# Nanobody substitutions against a cofactor biosynthesis protein

The target is the dinitrogenase iron-molybdenum cofactor biosynthesis protein from Bacillota.

Target sequence: MRIAVASEENKVSGHFGHCEGFTIYEVKDRDILGSVFLDNPGHKPGFLPKYLGEQNVDVIITGGMGEKAQALFSENNIKVVVGVQGNIEEAVKEYISGNLKSTGSVCNKHEHSGSCGNH

Starting nanobody, numbered sequentially along the chain: QVQLQESGGGLVQPGGSLRLSCAASGRISSRSDMSWFRQAPGKEREFVATANWNGVLAFYADSVQGRFTVSRDNAKNTVYLQMNSLKPEDTAVYYCAIFERPYGPSSYTYWGQGTQVTVSS

Backbone model:
């Protein structure tokens, strides 16, 4: 499995399209085999889903991504995880352990919510 | 049917260099990555390096980062491993592997027979 993290230094970027680049992790089972940093190729939003798809990326992790961009990633068979903060490697470890959830329009509040999809 | 043939192994002194080749014959998926693994006596097979199908990305185990370089020639269906600054700890049988993409129930992993690398004074 190959996981891309939108990166600013060692932290998850708040926006996938305006980050310094992507730290791409090669994962087998639950182990990180290696990683490589890929510079952001520019600000062509429709380009990134195709470009990362060509790198055999299966998952993208970012702080934020708009609905149109999420659809374009989905069209390229890339799962999107949004609303993530903190260290990039920790985010990957949380994802492969099954503890990382996509936030933003995904609800997981303690109080009652009529639009929560987790049920 | 895919067959993998490694070559270029041998005996080399510490600090020396060696270049491995692995030629694939048969039909492989156009997006298959080519990888190197190694197995030392009494140890499990471990990852060494992967070359992405289009040559944009390369991945390395921490133990070889900065010393080994993986590359490929898609016209020849061949992956290379340039090994510099070799250490006795690099002594192993080196295996070439192909992991077909996209991954799924029908995906295959192909392995070569291996080539021995011995780093000794």

All structures and binding effects here are computed, and none has been tested by experiment.

1. The first round makes W53K and V56Q in CDR2. Binder W53 lies against target E54 and hydrogen-bonds to its backbone, while binder V56 touches target Q55. Grafting both onto the starting design greatly loosens its predicted grip. No reliable bound pose emerges. Lost nonpolar contact with the target helix may be responsible, and the starting design remains the reference.

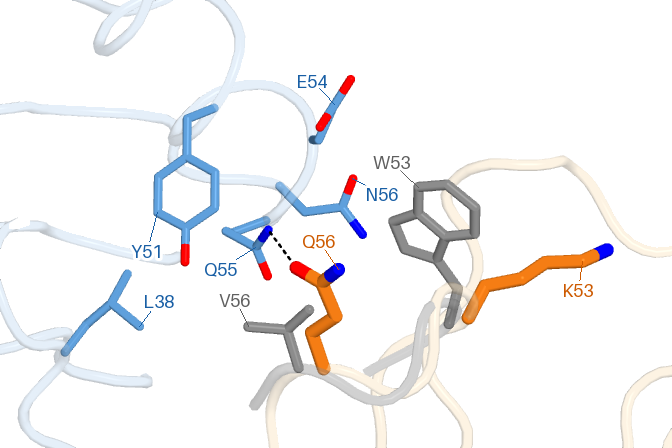
W53K and V56Q near target Y51, E54 and Q55, with old side chains gray, new ones orange and target residues blue. Throughout, dashed lines are the polar contacts of just the one model drawn; the text follows the consensus of the predictions, so the two can differ.

2. This round pairs N52D with F99M. Binder N52 hydrogen-bonds to target R2 and Q55, and F99 in CDR3 has no consistent partner. Versus the reference, the pair is predicted to bind worse. D52 forms a salt bridge with target R2 but drops the Q55 bond, and M99 finds no lasting contact. The neutral amide may suit this spot because it can donate as well as accept hydrogen bonds.

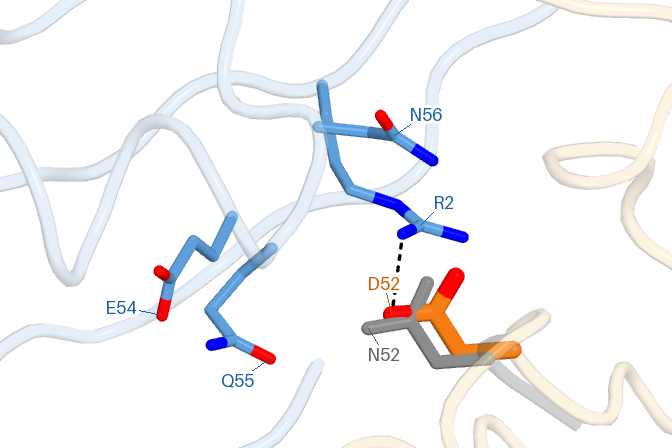
N52D beside target R2, Q55 and N56.

3. Next come R31F and F59M. R31 in CDR1 hydrogen-bonds to the backbone of target G53 and, through its own backbone, to target N56. F59 in CDR2 covers target strand residues R2, I24, E26, S35 and V36. The model output is severely impaired binding. The complex is too uncertain to read, so either the lost arginine or the lost ring could be the cause.

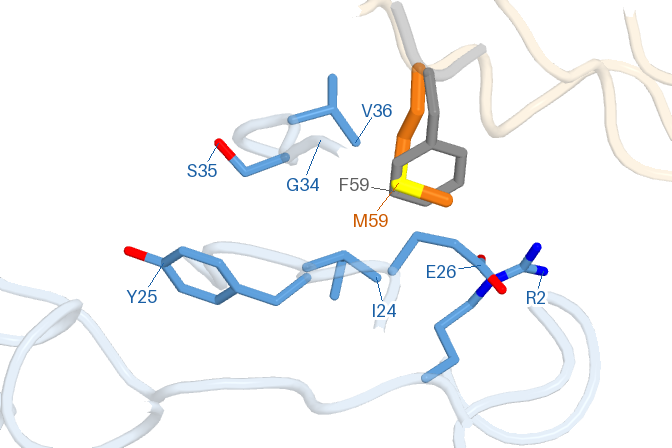
F59M over target R2, I24, E26, S35 and V36.

4. R31W now accompanies F59M, again replacing the arginine near target G53 and the ring over the target strands. Adding these to the binder should make binding much weaker. Again there is no dependable pose. F59M is common to this round and the last, but so is the removal of R31, and neither can be singled out.

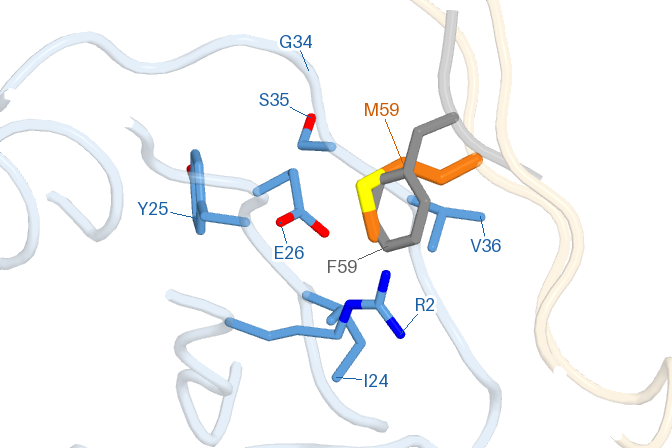
F59M with target R2, I24 to E26 and G34 to V36.

5. The substitutions are L57Y and F59I. Binder L57 rests on target I24 and Q55, next to the strand surface under binder F59. Following these changes, the target is expected to be bound better, and this variant becomes the reference. Y57 keeps leucine's contacts, extends to target R2, V36 and L38, and hydrogen-bonds to R2 and the Q55 backbone. I59 sits on target E26, G34, S35 and V36. Binder R31 also gains contact with target E54, and binder R101 is no longer close to the like-charged target R2. The larger tyrosine and smaller isoleucine plausibly share the surface well, though their effects are not separated.

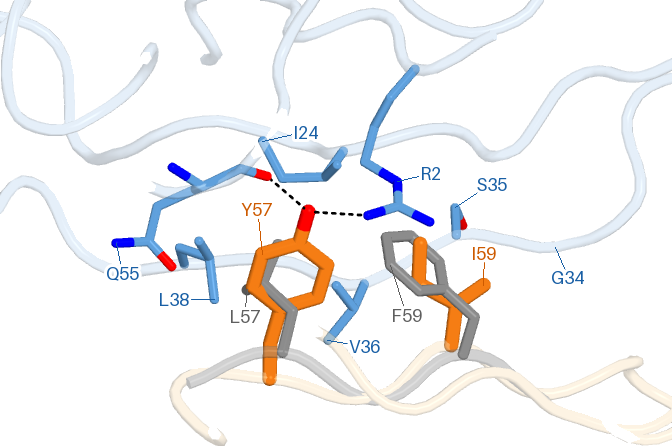
L57Y and F59I against target R2, I24, S35, V36, L38 and Q55.

6. Y57N alone replaces the tyrosine that spans target R2, I24, V36, L38 and Q55. Grafting it onto the reference sharply loosens the modelled grip. No convincing pose is found. Asparagine can hydrogen-bond, but probably lacks the reach and nonpolar area to bridge the target's strands and helix.

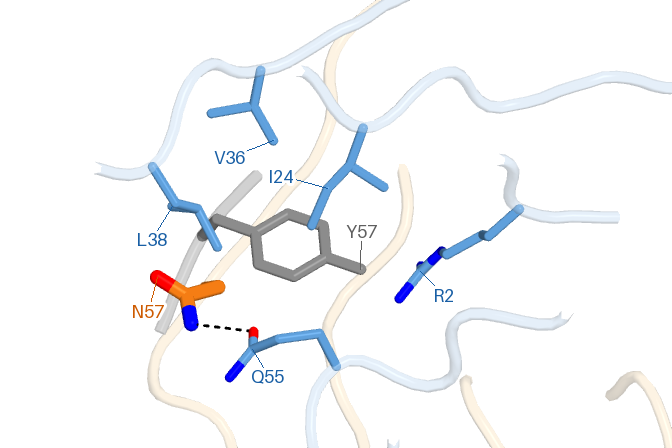
Y57N among target R2, I24, V36, L38 and Q55.

7. S106T adds a methyl group to a CDR3 residue with no persistent target contact. Versus the reference, it is predicted to bind better, and it is carried forward. T106 has no persistent contact either, and the only other change is that binder R101 again lies near target R2. The contacts do not explain the gain.

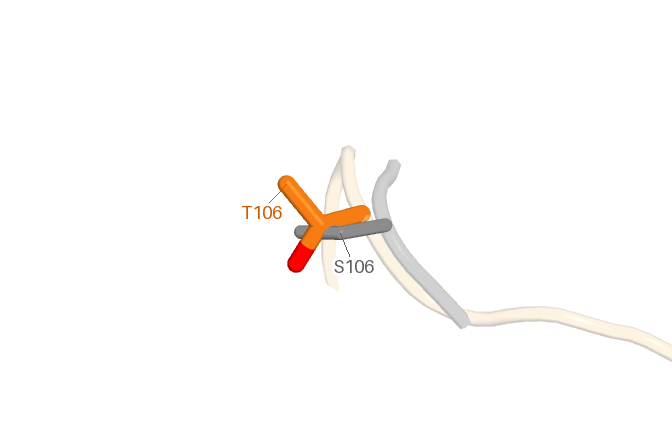
S106T, with no target residue close enough to be drawn.

8. This round combines D33Y and Y57R. D33 in CDR1 forms a salt bridge with target R2 and a hydrogen bond with target N56, while binder Y57 bonds to R2 and covers the neighbouring strands. The model indicates heavily impaired binding. It gives no trustworthy pose. Removing the acid that pairs with target R2 while placing a positive charge nearby is a likely cause.

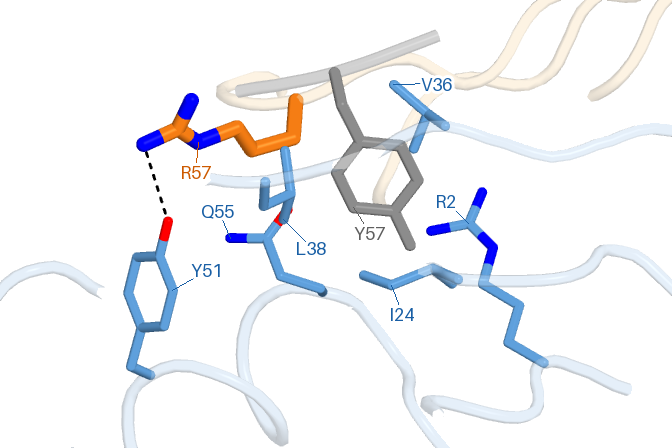
Y57R near target R2, I24, V36, L38 and Q55.

9. N52R is tried with F99I. Binder N52 bonds to target R2 and Q55, and in the current reference binder F99 leans on target K28. Adding the pair should make binding far weaker. The binder cannot be placed with confidence. Arginine at 52 may crowd the site and repel target R2, although F99I could also contribute.

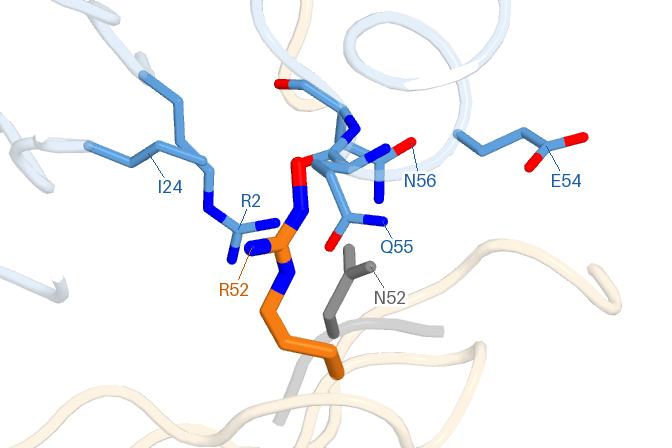
N52R beside target R2, I24 and Q55.

10. T50I and N52A replace polar side chains in CDR2. Both original residues hydrogen-bond to target R2, and N52 also to target Q55. After these changes, the target is expected to be bound worse than by the reference. I50 only grazes target R2 and E26, and A52 has no stable partner. Binder F99 also loses target K28, and binder R101 loses its bond to the target N56 backbone. Nonpolar groups seem a poor exchange for hydrogen bonds around R2.

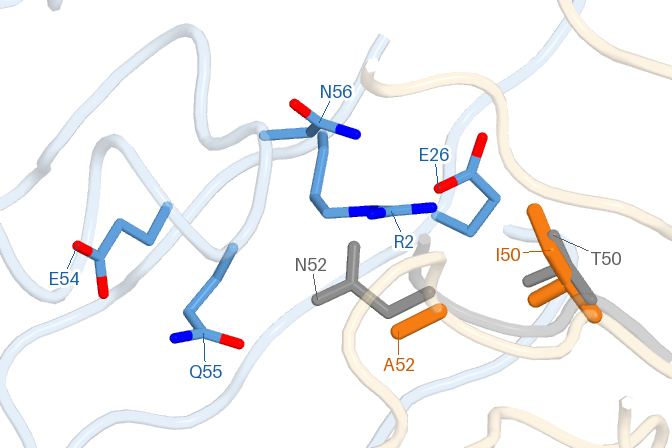
T50I and N52A near target R2, E26 and Q55.

11. R101K keeps a positive charge in CDR3. Binder R101 forms a salt bridge with target D58, touches target N56 and bonds to its backbone, and sits near target R2. Grafting lysine onto the reference loosens the predicted grip. K101 retains the salt bridge, touches target N56 and D58, and bonds to the backbones of target V57 and N77. Elsewhere, binder R31 gains a salt bridge to target E54, binder V56 reaches target L38, and binder F99 shifts from target K28 to R2. These contacts do not account for the loss, but charge alone appears insufficient here.

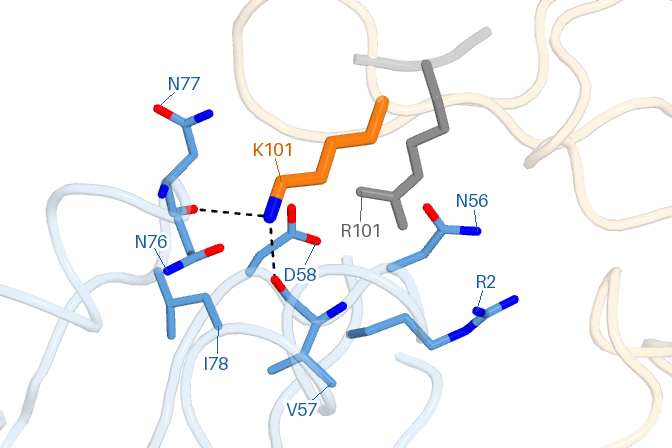
R101K beside target N56, V57, D58 and N77.

12. I59F restores the original ring, together with F99L. Binder I59 lies on target E26 and G34 to V36, and binder F99 on target K28. Versus the reference, the variant is computed to bind much worse. No clear pose results. Phenylalanine at 59 may now compete with binder Y57 for target R2 and I24, but F99L confounds that reading.

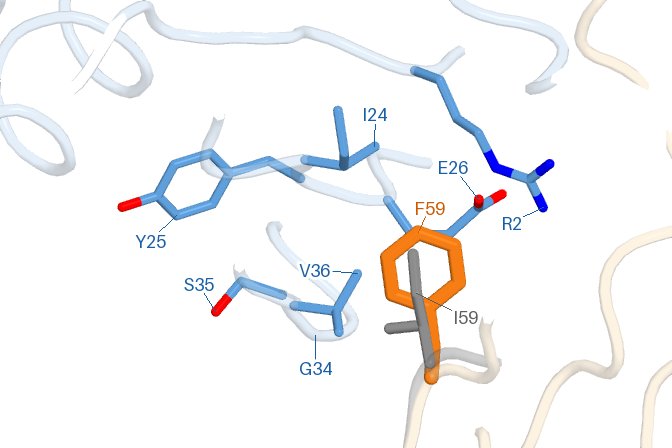
I59F over target R2, I24, E26 and G34 to V36.

13. N52D is now made alone, replacing the amide that bonds to target R2 and Q55. The model output is strongly impaired binding. The pose is unresolved. Together with round 2, this suggests that a possible salt bridge does not repay the loss of the amide, perhaps because binder D33 already supplies R2 with a negative partner.

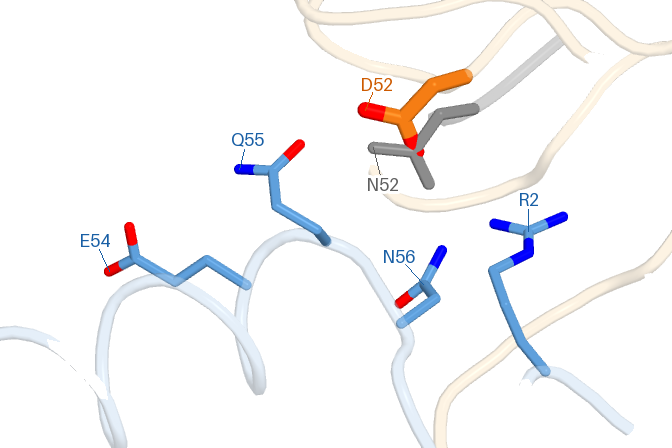
N52D with target R2, E54, Q55 and N56.

14. N54Q and V56I each enlarge a CDR2 side chain by one carbon. Binder N54 only brushes target E54 and Q55, and binder V56 rests on Q55. Adding both should make binding much weaker. Q54 gains a hydrogen bond to target Q55, but I56 makes only glancing contact with target Y51 and Q55. Binder Y57 loses its packing against target R2 and I24, and binder F99 leaves target K28. Extra bulk beside the helix may lever the binder off the strands.

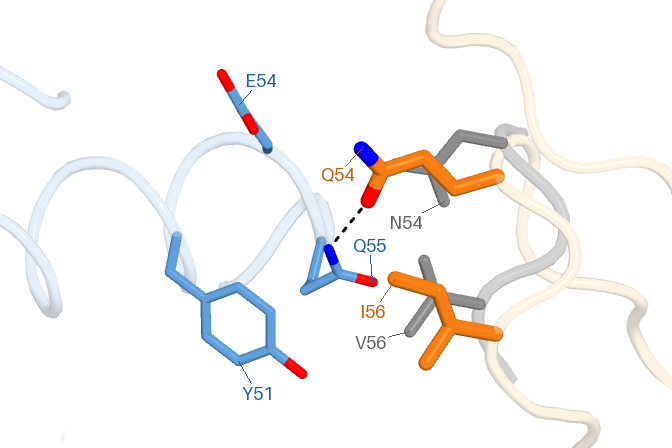
N54Q and V56I beside target Y51, E54 and Q55.

15. I59Y and F99Y replace the isoleucine on target E26 and G34 to V36 and the phenylalanine on target K28. With both in place, the target is predicted to be bound far worse. No credible pose is obtained. As in round 12, a ring at 59 may crowd binder Y57, but position 99 again changes too.

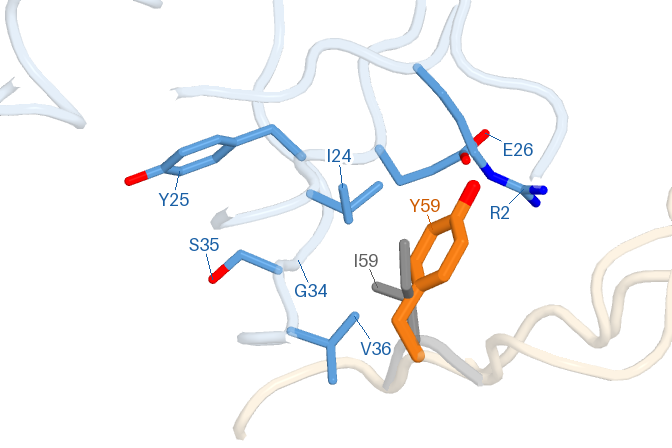
I59Y laid onto the earlier design's pose, near target R2, I24, E26 and V36.

16. N52D is combined with I59F, altering the binder's bonds to target R2 and Q55 and its contact around target S35 and V36. Grafting them onto the reference greatly loosens the computed grip. The binding arrangement is again uncertain. N52D alone suffices for a large loss, so this round says little about I59F.

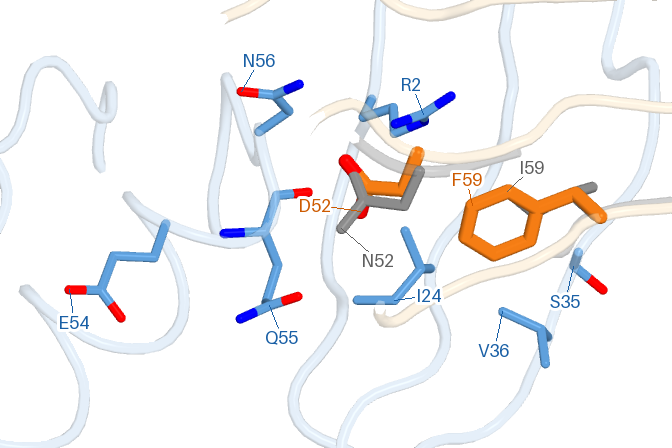
N52D and I59F laid onto the earlier design's pose, near target R2, I24, V36 and Q55.

17. W53Q replaces the binder tryptophan that hydrogen-bonds to the backbone of target E54. Versus the reference, it is predicted to bind far worse. Q53 keeps that bond and adds one to target N56, so the contacts do not explain the result. The large ring may help shape CDR2 or shield the interface, which would also fit the lysine variant in round 1.

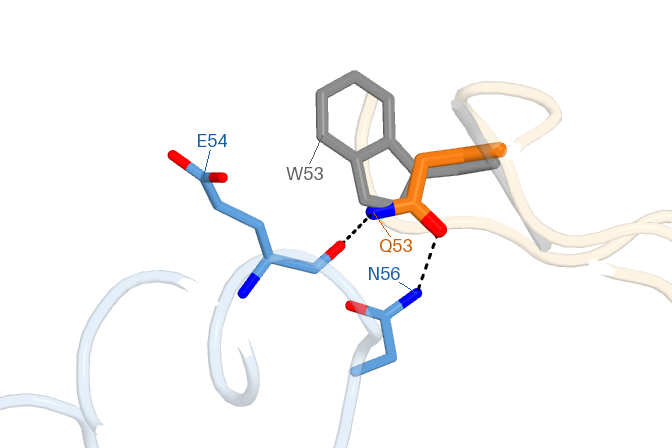
W53Q beside target E54 and N56.

18. N54S is paired with F99Q. Binder N54 lightly touches target E54 and Q55, and binder F99 lies against target K28. The model indicates improved binding, and both substitutions are kept. S54 hydrogen-bonds to target Q55, and Q99 to target R2 and E26. Binder V56 gains target L38, while binder Y57 gives up packing on target Q55. Binder R101 is no longer near target R2 and trades its bond to the target N56 backbone for bonds to those of G53 and V57. Serine may reach Q55 without the bulk added in round 14, and glutamine may suit the oppositely charged R2 and E26, but neither substitution is tested alone.

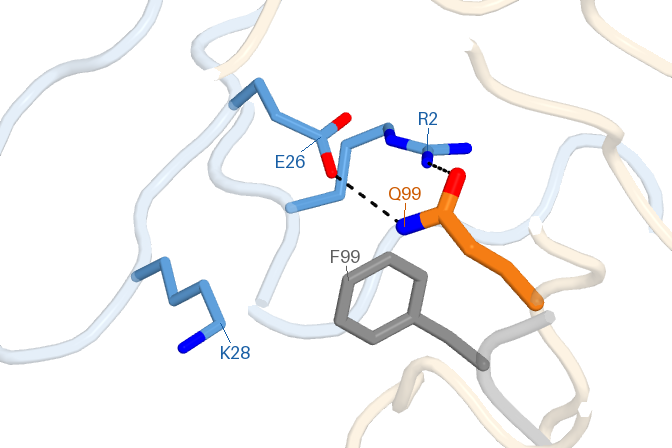
F99Q among target R2, E26 and K28.

The best design overall comes from round 18 and carries N54S, L57Y, F59I, F99Q and S106T. It is predicted to bind far better than the starting nanobody, with a confidently modelled interface.

Final sequence: QVQLQESGGGLVQPGGSLRLSCAASGRISSRSDMSWFRQAPGKEREFVATANWSGVYAIYADSVQGRFTVSRDNAKNTVYLQMNSLKPEDTAVYYCAIQERPYGPTSYTYWGQGTQVTVSS

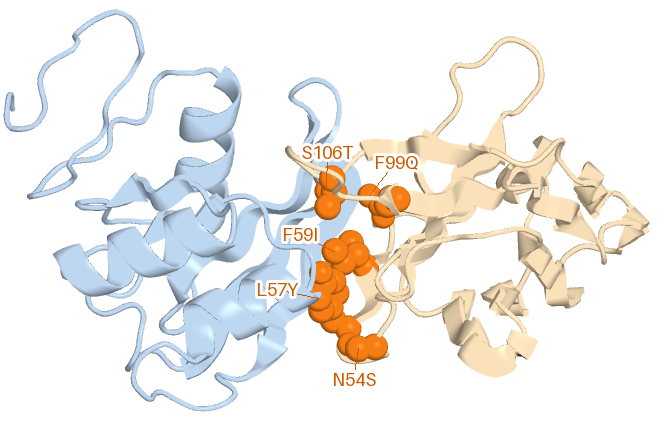
The final complex, with the target pale blue, the binder pale orange and side chains that differ from the start as orange spheres.

The predictions favor a binder that surrounds target R2 with an acid at 33 and neutral hydrogen-bonding groups such as Y57 and Q99. Over the target strands, they favor tyrosine at 57 paired with a compact isoleucine at 59, with framework F37 and F47 extending the contact to target K28, E26 and L33. Along the helix bearing target E54 and Q55, the preferred binder has arginine at 31, asparagine at 52, tryptophan at 53 and small residues at 54 and 56. At the loop around target D58, arginine is favored over lysine at binder position 101, and threonine over serine at 106, which in the final model touches target N56 and hydrogen-bonds to D58.

The clearest things to avoid, each predicted to weaken binding on its own, are N52D, W53Q, Y57N and R101K. Paired substitutions argue more tentatively against new positive charges near target R2, nonpolar residues at binder 50 and 52, added bulk at 54 and 56, and a ring at 59 alongside Y57. An added hydrogen bond or salt bridge does not by itself ensure better predicted binding.